Editing a minibinder against an Alternaria tautomerase-like protein

The binder covers a mostly helical surface of the tautomerase cis-CaaD-like domain-containing protein from Alternaria sect. Alternaria. Alanine, isoleucine, leucine and valine side chains form a nonpolar patch there, bordered by charged and polar groups. The 74-residue minibinder lays its fourth helix along this patch and reaches the border with its loops and other helices.

Target sequence: MPQYIIQHHCELQTSQKDAIAIAITKLHCQTFNAPSIFVNVHFHPSRPHYIAGKLQETNSITGMLRTRGPEYRDKMNTLVLDLTEIWNKVVRPNSANDNVDGNVPGRLDDPTALHLCGISEGIVAAAEQGFLLPSAGQDDKWLENNLKAFEKRAADGDEAMKALLEEIKTKGLGSAS

Starting binder sequence: SSMRERLAKAGQGDSQTLINAFRDLAEETGDPKLAELQKQFAELFDENGNVKNFSEFLDVLVALFQRVEEIEKQ

In silico complex, binder last:
């Protein structure tokens, strides 16, 4: 867990989606020192969206994260700006140099703009791939405590667990790092 | 399956897995532009697999995917 949900009116090529998903995953893992296998990125064509009672077709990113509390507010604001940069670099490469303060205006009349980007910290509890997740910030001990379970699933042919074990080893995740 | 699918799968792993996938594609295709880009891409990570400069990482990542698509259309 996290869940990053991209709702988009503009058409995205598969290569653009792949680039966005890779970039969001690297950004999240580096920001929170998290394993990549638990970062989820979803792409949905936009549904009807009304702003001030008026039908609009928009592009948005919503990050749904485990709660970290108010001391993380500046980091969350930076995360929003970085997500916006990912969108602009991938979807709007010709507009990348209009960043006076690192923001690009999300004008409703620009069909390729990112009109909304937000973080929700409401995830109280989560389970992924059959594992109950710890509170945010306790991932290293949790990884160490579950290492044998990951190894057993990998030995049973679970390719996601094989990838997780390799990432733990190469990135030094867990309390040994 | 496609070069793009190989890259998407590699993106689920650590940074070295992704670096290796681009290197392998550059070697298999013999494309000099892809070879140049994958070398730039490899230099964007520190020893822990962390991105050193995110703006540069994004520029190179986009260029790599664009070049892969161009090659697949040939």
């Amino acid at each position: 867990m996290p869940q990053y949900i991209i709702q988009h009116h503009c058409e995205l090529q598969t290569s653009q989606k792949d680039a966005i998903a890779i970039a969001i995953t690297k950004l999240h893992c580096q920001t929170f020192n998290a394993p990549s296998i638990f970062v989820n990125v979803h792409f949905h064509p936009s549904r009807p969206h009304y702003i001030a009672g008026k039908l609009q077709e928009t592009n948005s990113i919503t990050g749904m994260l485990r709660t970290r509390g108010p001391e993380y507010r500046d980091k969350m604001n930076t995360l929003v700006l970085d997500l916006t940069e990912i969108w602009n670099k991938v979807v709007r490469p010709n507009s990348a140099n209009d960043n006076v303060d690192g923001n690009v205006p999300g004008r409703l009349d620009d069909p390729t703009a990112l009109h909304l980007c937000g973080i929700s910290e409401g995830i109280v509890a989560a389970a992924e791939q059959g594992f109950l997740l710890p509170s945010a910030g306790q991932d290293d001990k949790w990884l160490e405590n579950n290492l044998k379970a990951f190894e057993k699933r990998a030995a049973d042919g679970d390719e996601a667990m094989k990838a997780l074990l390799e990432e733990i080893k190469t990135k030094g995740l867990g309390s040994a790092s | 399956s496609s070069m793009r699918e190989r890259l998407a799968k590699a993106g689920q792993g650590d940074s070295q897995t992704l670096i290796n996938a681009f290197r392998d594609l550059a070697e298999e295709t013999g494309d000099p532009k892809l070879a140049e880009l994958q070398k730039q891409f490899a230099e964007l990570f520190d020893e822990n697999g962390n991105v050193k400069n995110f703006s540069e990482f994004l520029d190179v990542l986009v260029a790599l995917f664009q070049r892969v698509e161009e090659i697949e259309k040939q």

All structures and outcomes here come from computation, and only experiments could confirm them. Each variant is made from the best design so far, called the reference, and compared with it. Edits always refer to binder residues.

1. What does Phe65Met do in the fourth helix? Predicted binding is essentially unchanged, and the starting design remains the reference. The phenylalanine ring lies against target Ser15, Asp18, Ala19 and Ile22, while methionine reaches only Asp18 and Ala19. A flexible nonpolar chain covering part of this spot appears to be enough.

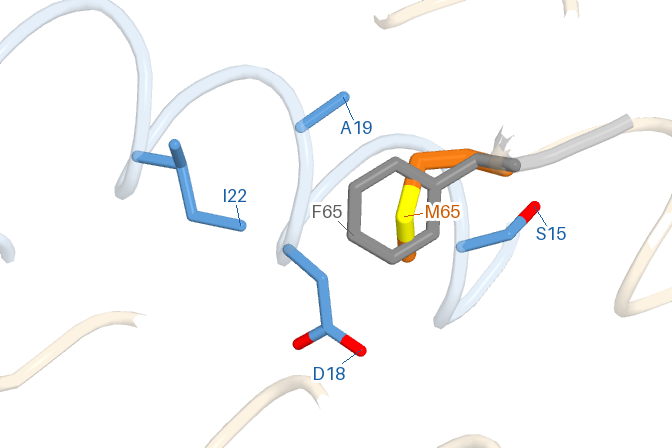
Phe65Met beside target Ser15, Asp18, Ala19 and Ile22, with the old side chain gray, the new one orange and target residues blue. Dashes in these pictures mark polar contacts in a single prediction; the discussion ignores those that don't recur across predictions.

2. How does Phe54Met fare, earlier in the same helix? It is expected to hurt and is not kept. Phenylalanine spans target Leu27 and Ile86, whereas methionine holds only Leu27. The broad ring probably bridges these two nonpolar side chains better than a slender chain can.

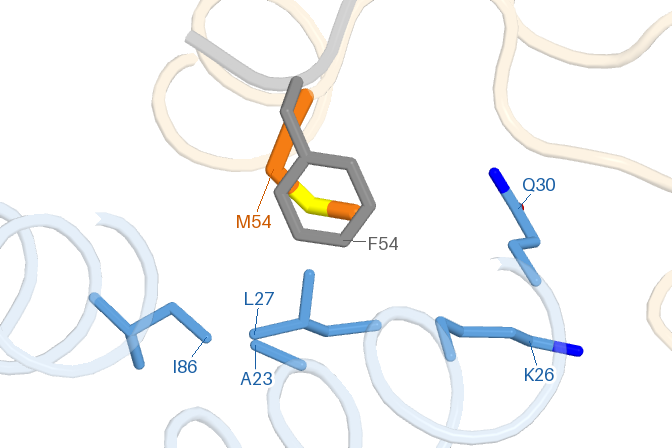
Phe54Met with target Leu27, Ile86 and their neighbors.

3. What follows from Asn48Lys in a loop together with Leu61Tyr in the fourth helix? Predicted binding is greatly reduced, and both edits are dropped. Position 48 loses only a glancing contact with target Lys171. Tyrosine keeps leucine's contacts with target Ala19 and Ile22 and adds a hydrogen bond to the Ala19 backbone. Other contacts shift, however: binder Phe57 leaves target Ala23, and binder Val62 trades target Val90 for Lys89. The bulky ring may displace the helix, though the two edits are not tested apart.

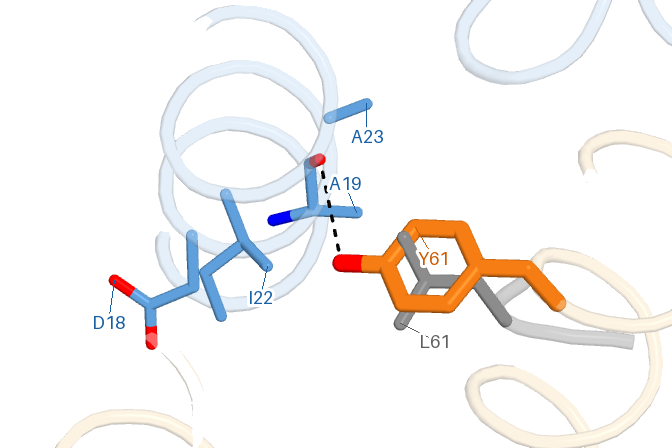
Leu61Tyr with target Asp18, Ala19, Ile22 and Ala23.

4. What is the effect of Asp59Trp in the fourth helix? It is computed to be unfavorable, so aspartate stays. Aspartate rests against target Lys89 and forms a salt bridge with it, while tryptophan finds no lasting partner. Binder Ser55 also loses its hydrogen bond to Lys89, so a looser hold on that lysine is the likely cost.

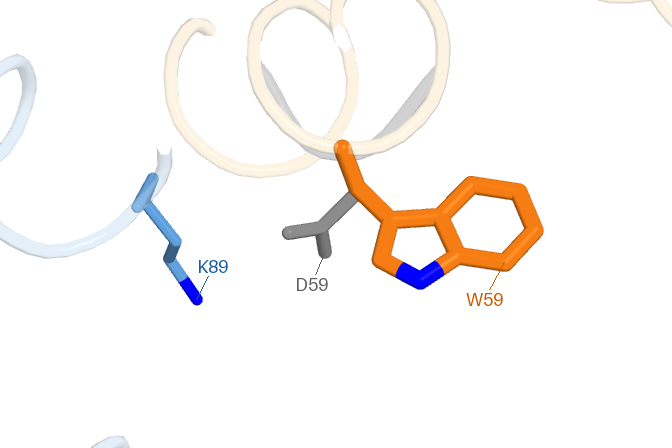
Asp59Trp with target Lys89.

5. How does Leu61Ile compare with the reference? It is inferior by the score and is set aside. Leucine touches both target Ala19 and Ile22, but isoleucine meets only Ile22. The two side chains are the same size, which suggests that shape matters here: branching next to the backbone may leave isoleucine poorly placed to reach Ala19.

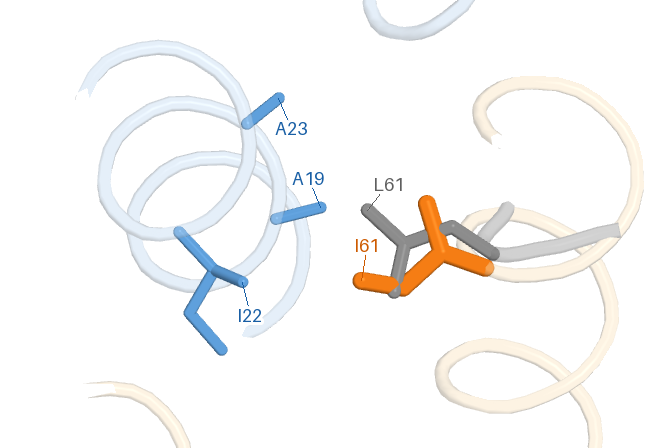
Leu61Ile with target Ala19, Ile22 and Ala23.

6. What about Met3Leu in the first helix with Asp14Asn in a loop? The pair is predicted to be tolerated, without a gain, and the reference stands. Neither residue at position 3 steadily engages the target. Binder Asp14 hydrogen bonds to target Thr170 but sits near the likewise negative Glu166. Asparagine removes both the repulsion and the bond, merely brushing that area. The salt bridge from binder Arg4 to target Asp18 also disappears, at no evident net cost.

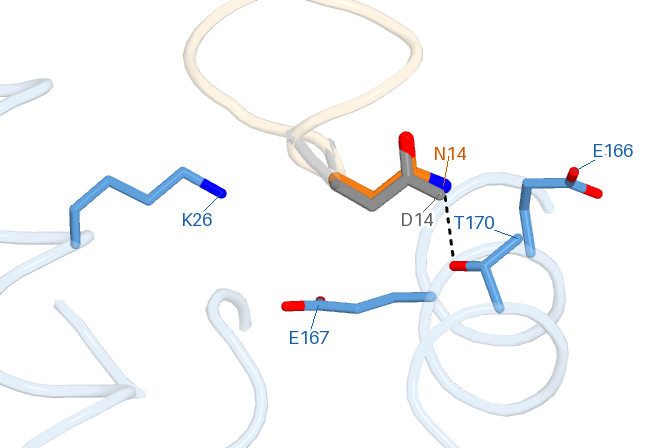
Asp14Asn with target Lys26, Glu166, Glu167 and Thr170.

7. What does Arg4Lys do in the first helix? Predicted binding is reduced, and arginine is retained. Arginine lies against target Thr14 and Asp18 and forms a salt bridge with the latter. Lysine only grazes target Ser15 and Asp18, and the backbone hydrogen bond from binder Gln12 to target Ser36 is lost too. Positive charge alone apparently cannot reproduce arginine's fit, but the contacts do not settle which loss matters.

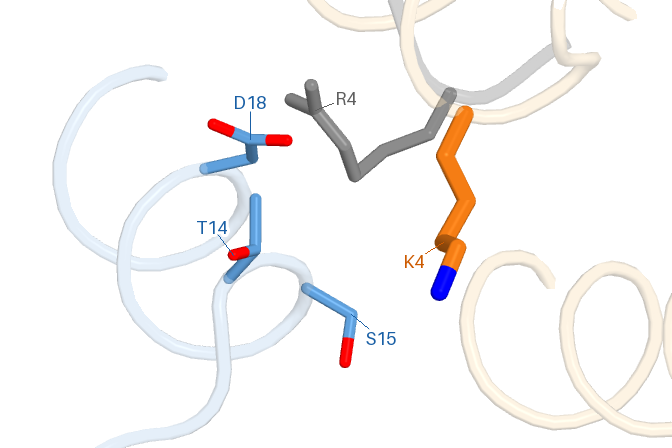
Arg4Lys with target Thr14, Ser15 and Asp18.

8. How does Asp59His turn out? It is predicted to be damaging and is discarded. Like tryptophan, histidine fails to stay in contact with target Lys89, which may again be the cost. Farther away, binder Arg4 no longer lies snugly against target Asp18, and binder Asp14 loses its hydrogen bond to target Thr170.

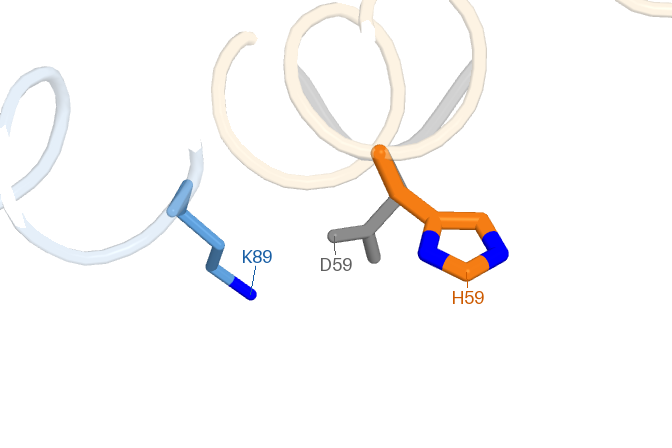
Asp59His with target Lys89.

9. What does Asp14Asn do on its own? Predicted binding stays about level, and the edit is not adopted. Asparagine makes only faint contact with target Lys26, Glu166 and Thr170. Relief from the repulsion with Glu166 may roughly cancel the loss of aspartate's hydrogen bond to Thr170.

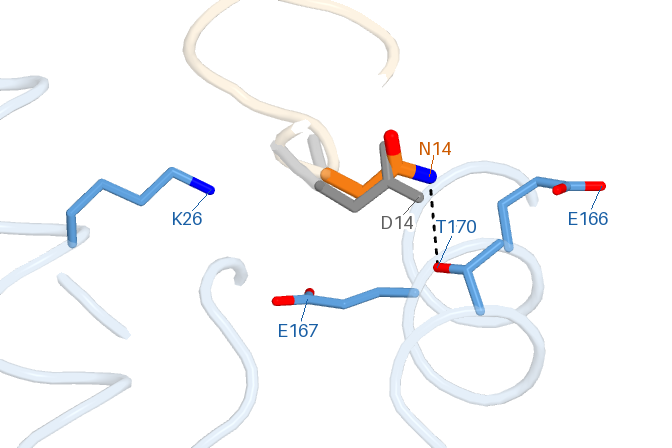
Asp14Asn with target Lys26, Glu166 and Thr170.

10. What comes of pairing Arg4His and Leu7Ile in the first helix? The variant is computed to be neutral, leaving the reference in place. Histidine gives up arginine's contact with target Thr14 and its salt bridge, keeping just a light touch on Asp18. Position 7 skims target Ile22 with either side chain, and binder Asp14 loses its bond to target Thr170. These contacts do not explain why this pair fares better than Arg4Lys.

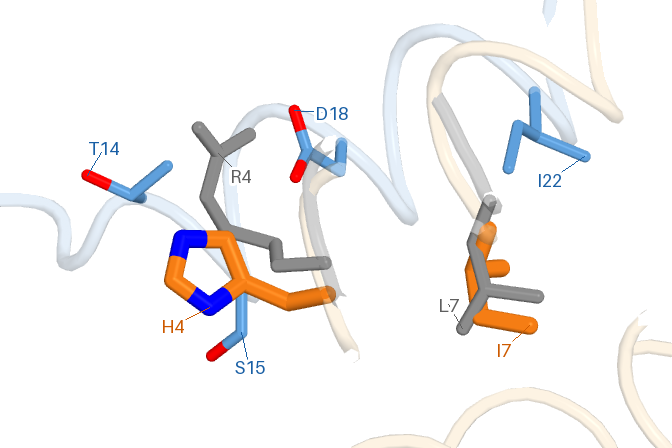
Arg4His and Leu7Ile with target Thr14, Ser15, Asp18 and Ile22.

11. What happens with Phe57Ala in the fourth helix? It is expected to hurt badly and is rejected. In the reference, the ring lies over target Ala23 and Lys26. With alanine, the binder cannot be placed reliably on the target. A small target alanine leaves room for a large partner, and a methyl group probably leaves that space unfilled.

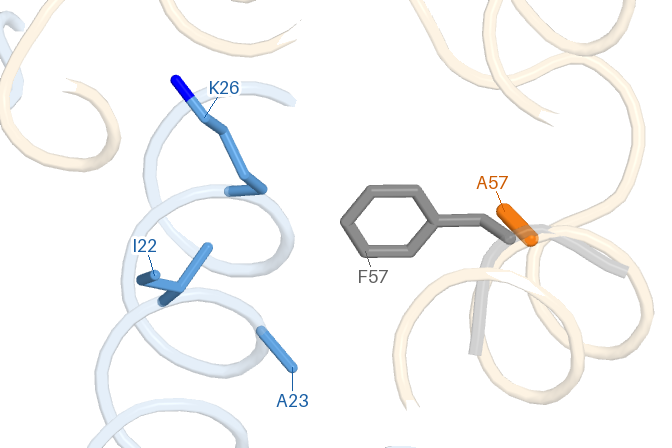
Phe57Ala with target Ile22, Ala23 and Lys26.

12. How do Phe54Gly and Leu58Gly fare together in that helix? They are computed to be strongly unfavorable, and neither is kept. The original side chains cover target Leu27, Glu85, Ile86 and Lys89 between them, both touching Ile86. The variant has no dependable bound arrangement. Glycine removes nonpolar surface and tends to loosen helices, and either effect could contribute at either position.

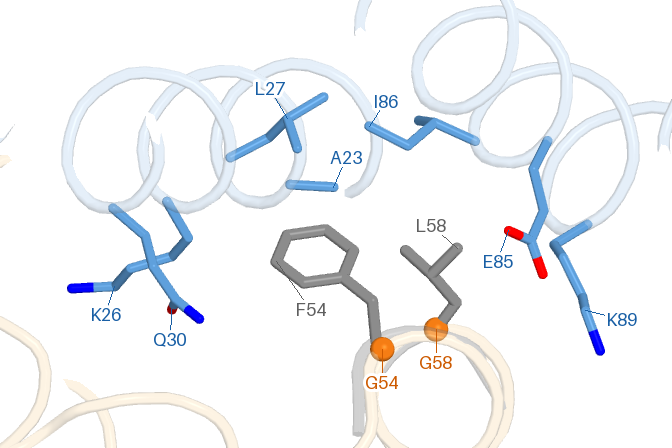
Phe54Gly and Leu58Gly laid onto the reference pose, with target residues including Leu27, Glu85, Ile86 and Lys89.

13. What results from Asp14Pro in the loop with Leu58Ile in the fourth helix? Predicted binding is improved, and this variant becomes the reference. Proline removes the negative charge near target Glu166 and nestles against Glu166 and Glu167. Isoleucine keeps leucine's contacts with target Glu85, Ile86 and Lys89. The hydrogen bonds from binder Asp14 to target Thr170 and from binder Gln12 to target Ser36 are lost. An uncharged ring that stiffens the loop plausibly suits this acidic edge, but the gain cannot be assigned to either edit alone.

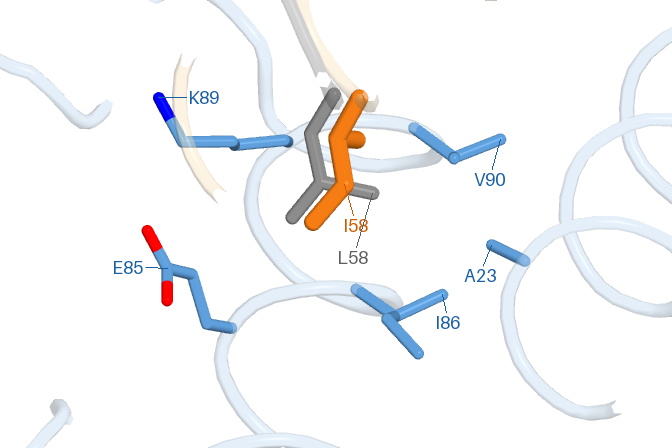
Leu58Ile with target Glu85, Ile86, Lys89 and their neighbors.

14. Where does Leu61Lys stand against the new reference? It is far inferior by the score and goes no further. Leucine sits on target Ala19 and Ile22, whereas the lysine variant yields no trustworthy model of the complex. The likely difficulty is burying a charge against nonpolar side chains that cannot replace the water it sheds.

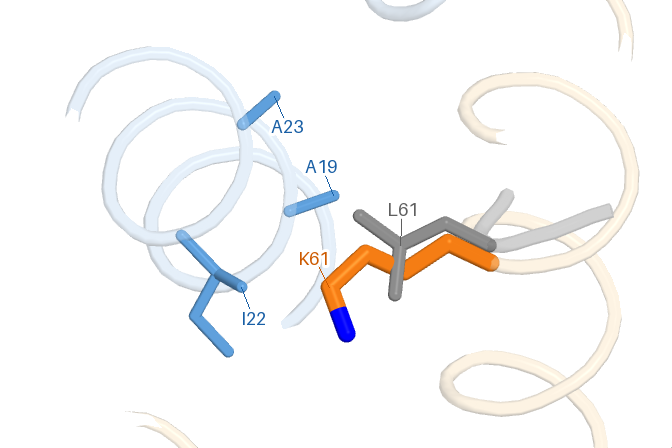
Leu61Lys with target Ala19, Ile22 and Ala23.

15. What do Asn50Phe in a loop and Asp59Phe do together? They are predicted to be damaging, and the reference holds. Phe50 keeps asparagine's contact with target Gln30 and also reaches Lys171. Phe59, however, lets go of target Lys89, and binder Phe65 loses touch with target Ser15. This resembles the results for tryptophan and histidine at position 59, although Asn50Phe may share in the effect.

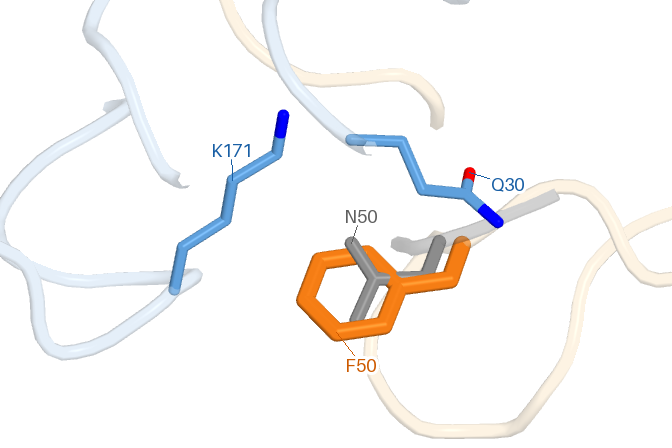
Asn50Phe with target Gln30 and Lys171.

16. What is the effect of Leu61Asn? It is predicted to be advantageous, and it joins Asp14Pro and Leu58Ile in the reference. Asparagine exchanges leucine's nonpolar contacts with target Ala19 and Ile22 for a hydrogen bond to the Ala19 backbone. Binder Val62 now meets Ala19, and binder Glu69 gains a hydrogen bond to the backbone of target Ser15. Tyrosine also bonds to Ala19, so the benefit may depend on making that bond with a compact, neutral side chain that lets the helix settle.

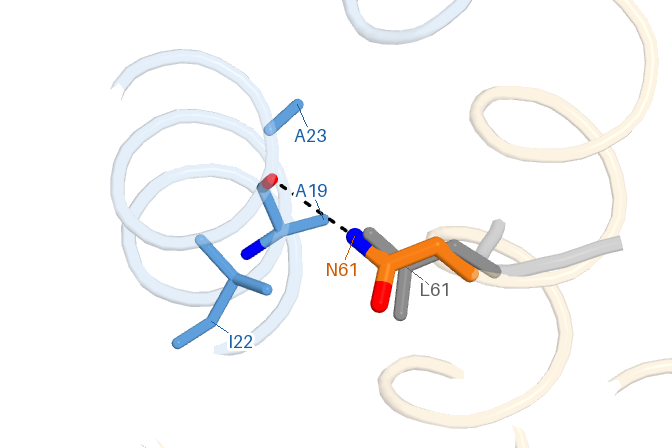
Leu61Asn with target Ala19, Ile22 and Ala23.

17. How does Arg4Met fare alongside Ser55Tyr in the fourth helix? The combination is expected to hurt and is not carried forward. Methionine touches target Ser15 in place of arginine's partners, Thr14 and Asp18. Tyrosine hydrogen bonds to target Asp82 but only leans on Glu85 and Lys89, both of which serine bonds to. Binder Val51 gains contact with target Lys26, while binder Gly13 loses a backbone hydrogen bond to target Ser36. The lost polar contacts may outweigh the new ones, with each edit's share unknown.

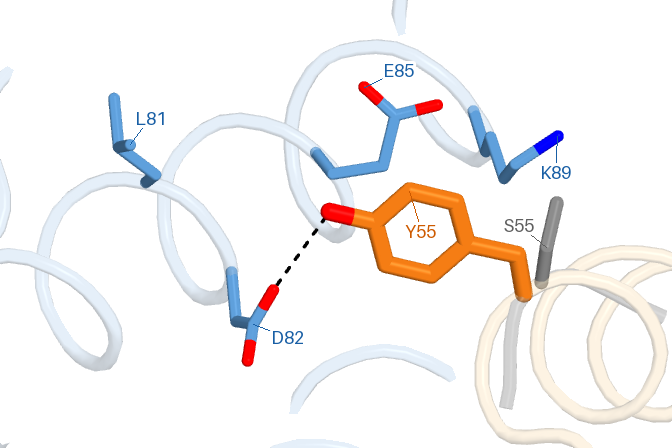
Ser55Tyr with target Leu81, Asp82, Glu85 and Lys89.

18. What follows from Ile58Val with Asp59Ile? Predicted binding is about the same, so the reference is retained. The shorter valine keeps target Ile86 and Lys89 but no longer reaches Glu85. Ile59 loses the salt bridge yet stays against Lys89, unlike the aromatic replacements. Contact with this lysine may therefore matter more than charge pairing, although the paired edits could mask each other.

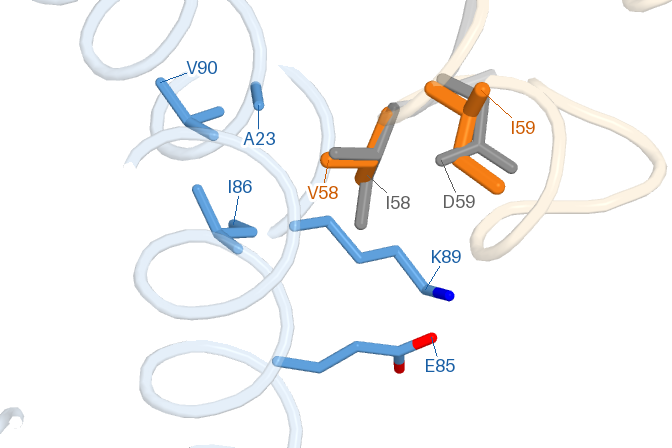
Ile58Val and Asp59Ile with target Glu85, Ile86, Lys89 and their neighbors.

The best design overall is variant 16, carrying Asp14Pro, Leu58Ile and Leu61Asn. Its predicted binding is greatly improved over the start, and its interface is modelled with confidence.

Final binder sequence: SSMRERLAKAGQGPSQTLINAFRDLAEETGDPKLAELQKQFAELFDENGNVKNFSEFIDVNVALFQRVEEIEKQ

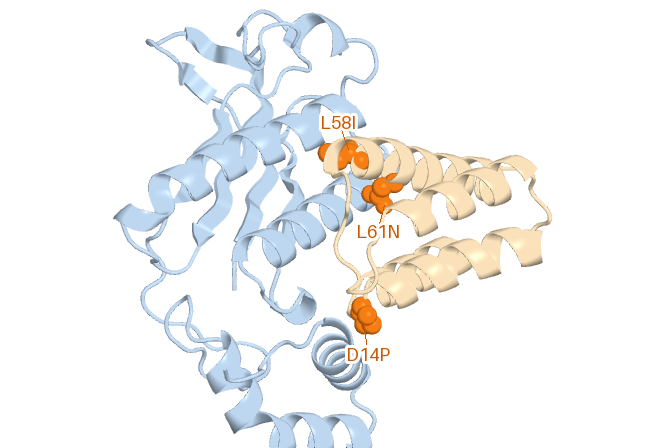
The whole final complex, with the target pale blue, the binder pale orange and the side chains changed by Asp14Pro, Leu58Ile and Leu61Asn as orange spheres.

Against this target, the predictions favor a helix with substantial nonpolar side chains: binder Phe54 across target Leu27 and Ile86, binder Phe57 over target Ala23 and Lys26, and a branched residue at binder position 58 beside target Ile86. Binder position 65 accepts phenylalanine or methionine. At position 61 they favor asparagine, bonded to the backbone of target Ala19.

Around the border, they favor binder Pro14 against target Glu166 and Glu167, at least when paired with binder Ile58. The best design also keeps binder Arg4 at target Asp18, though histidine is tolerated alongside Leu7Ile, and binder Ser55 bonded to target Glu85 and Lys89. Binder position 59 does best with a side chain that stays against that lysine. The changes the predictions disfavor in the binder are stripping the side chains from position 57 or from 54 and 58 together, methionine at 54, lysine at 4, aromatic rings at 59, and lysine, isoleucine or probably tyrosine at 61.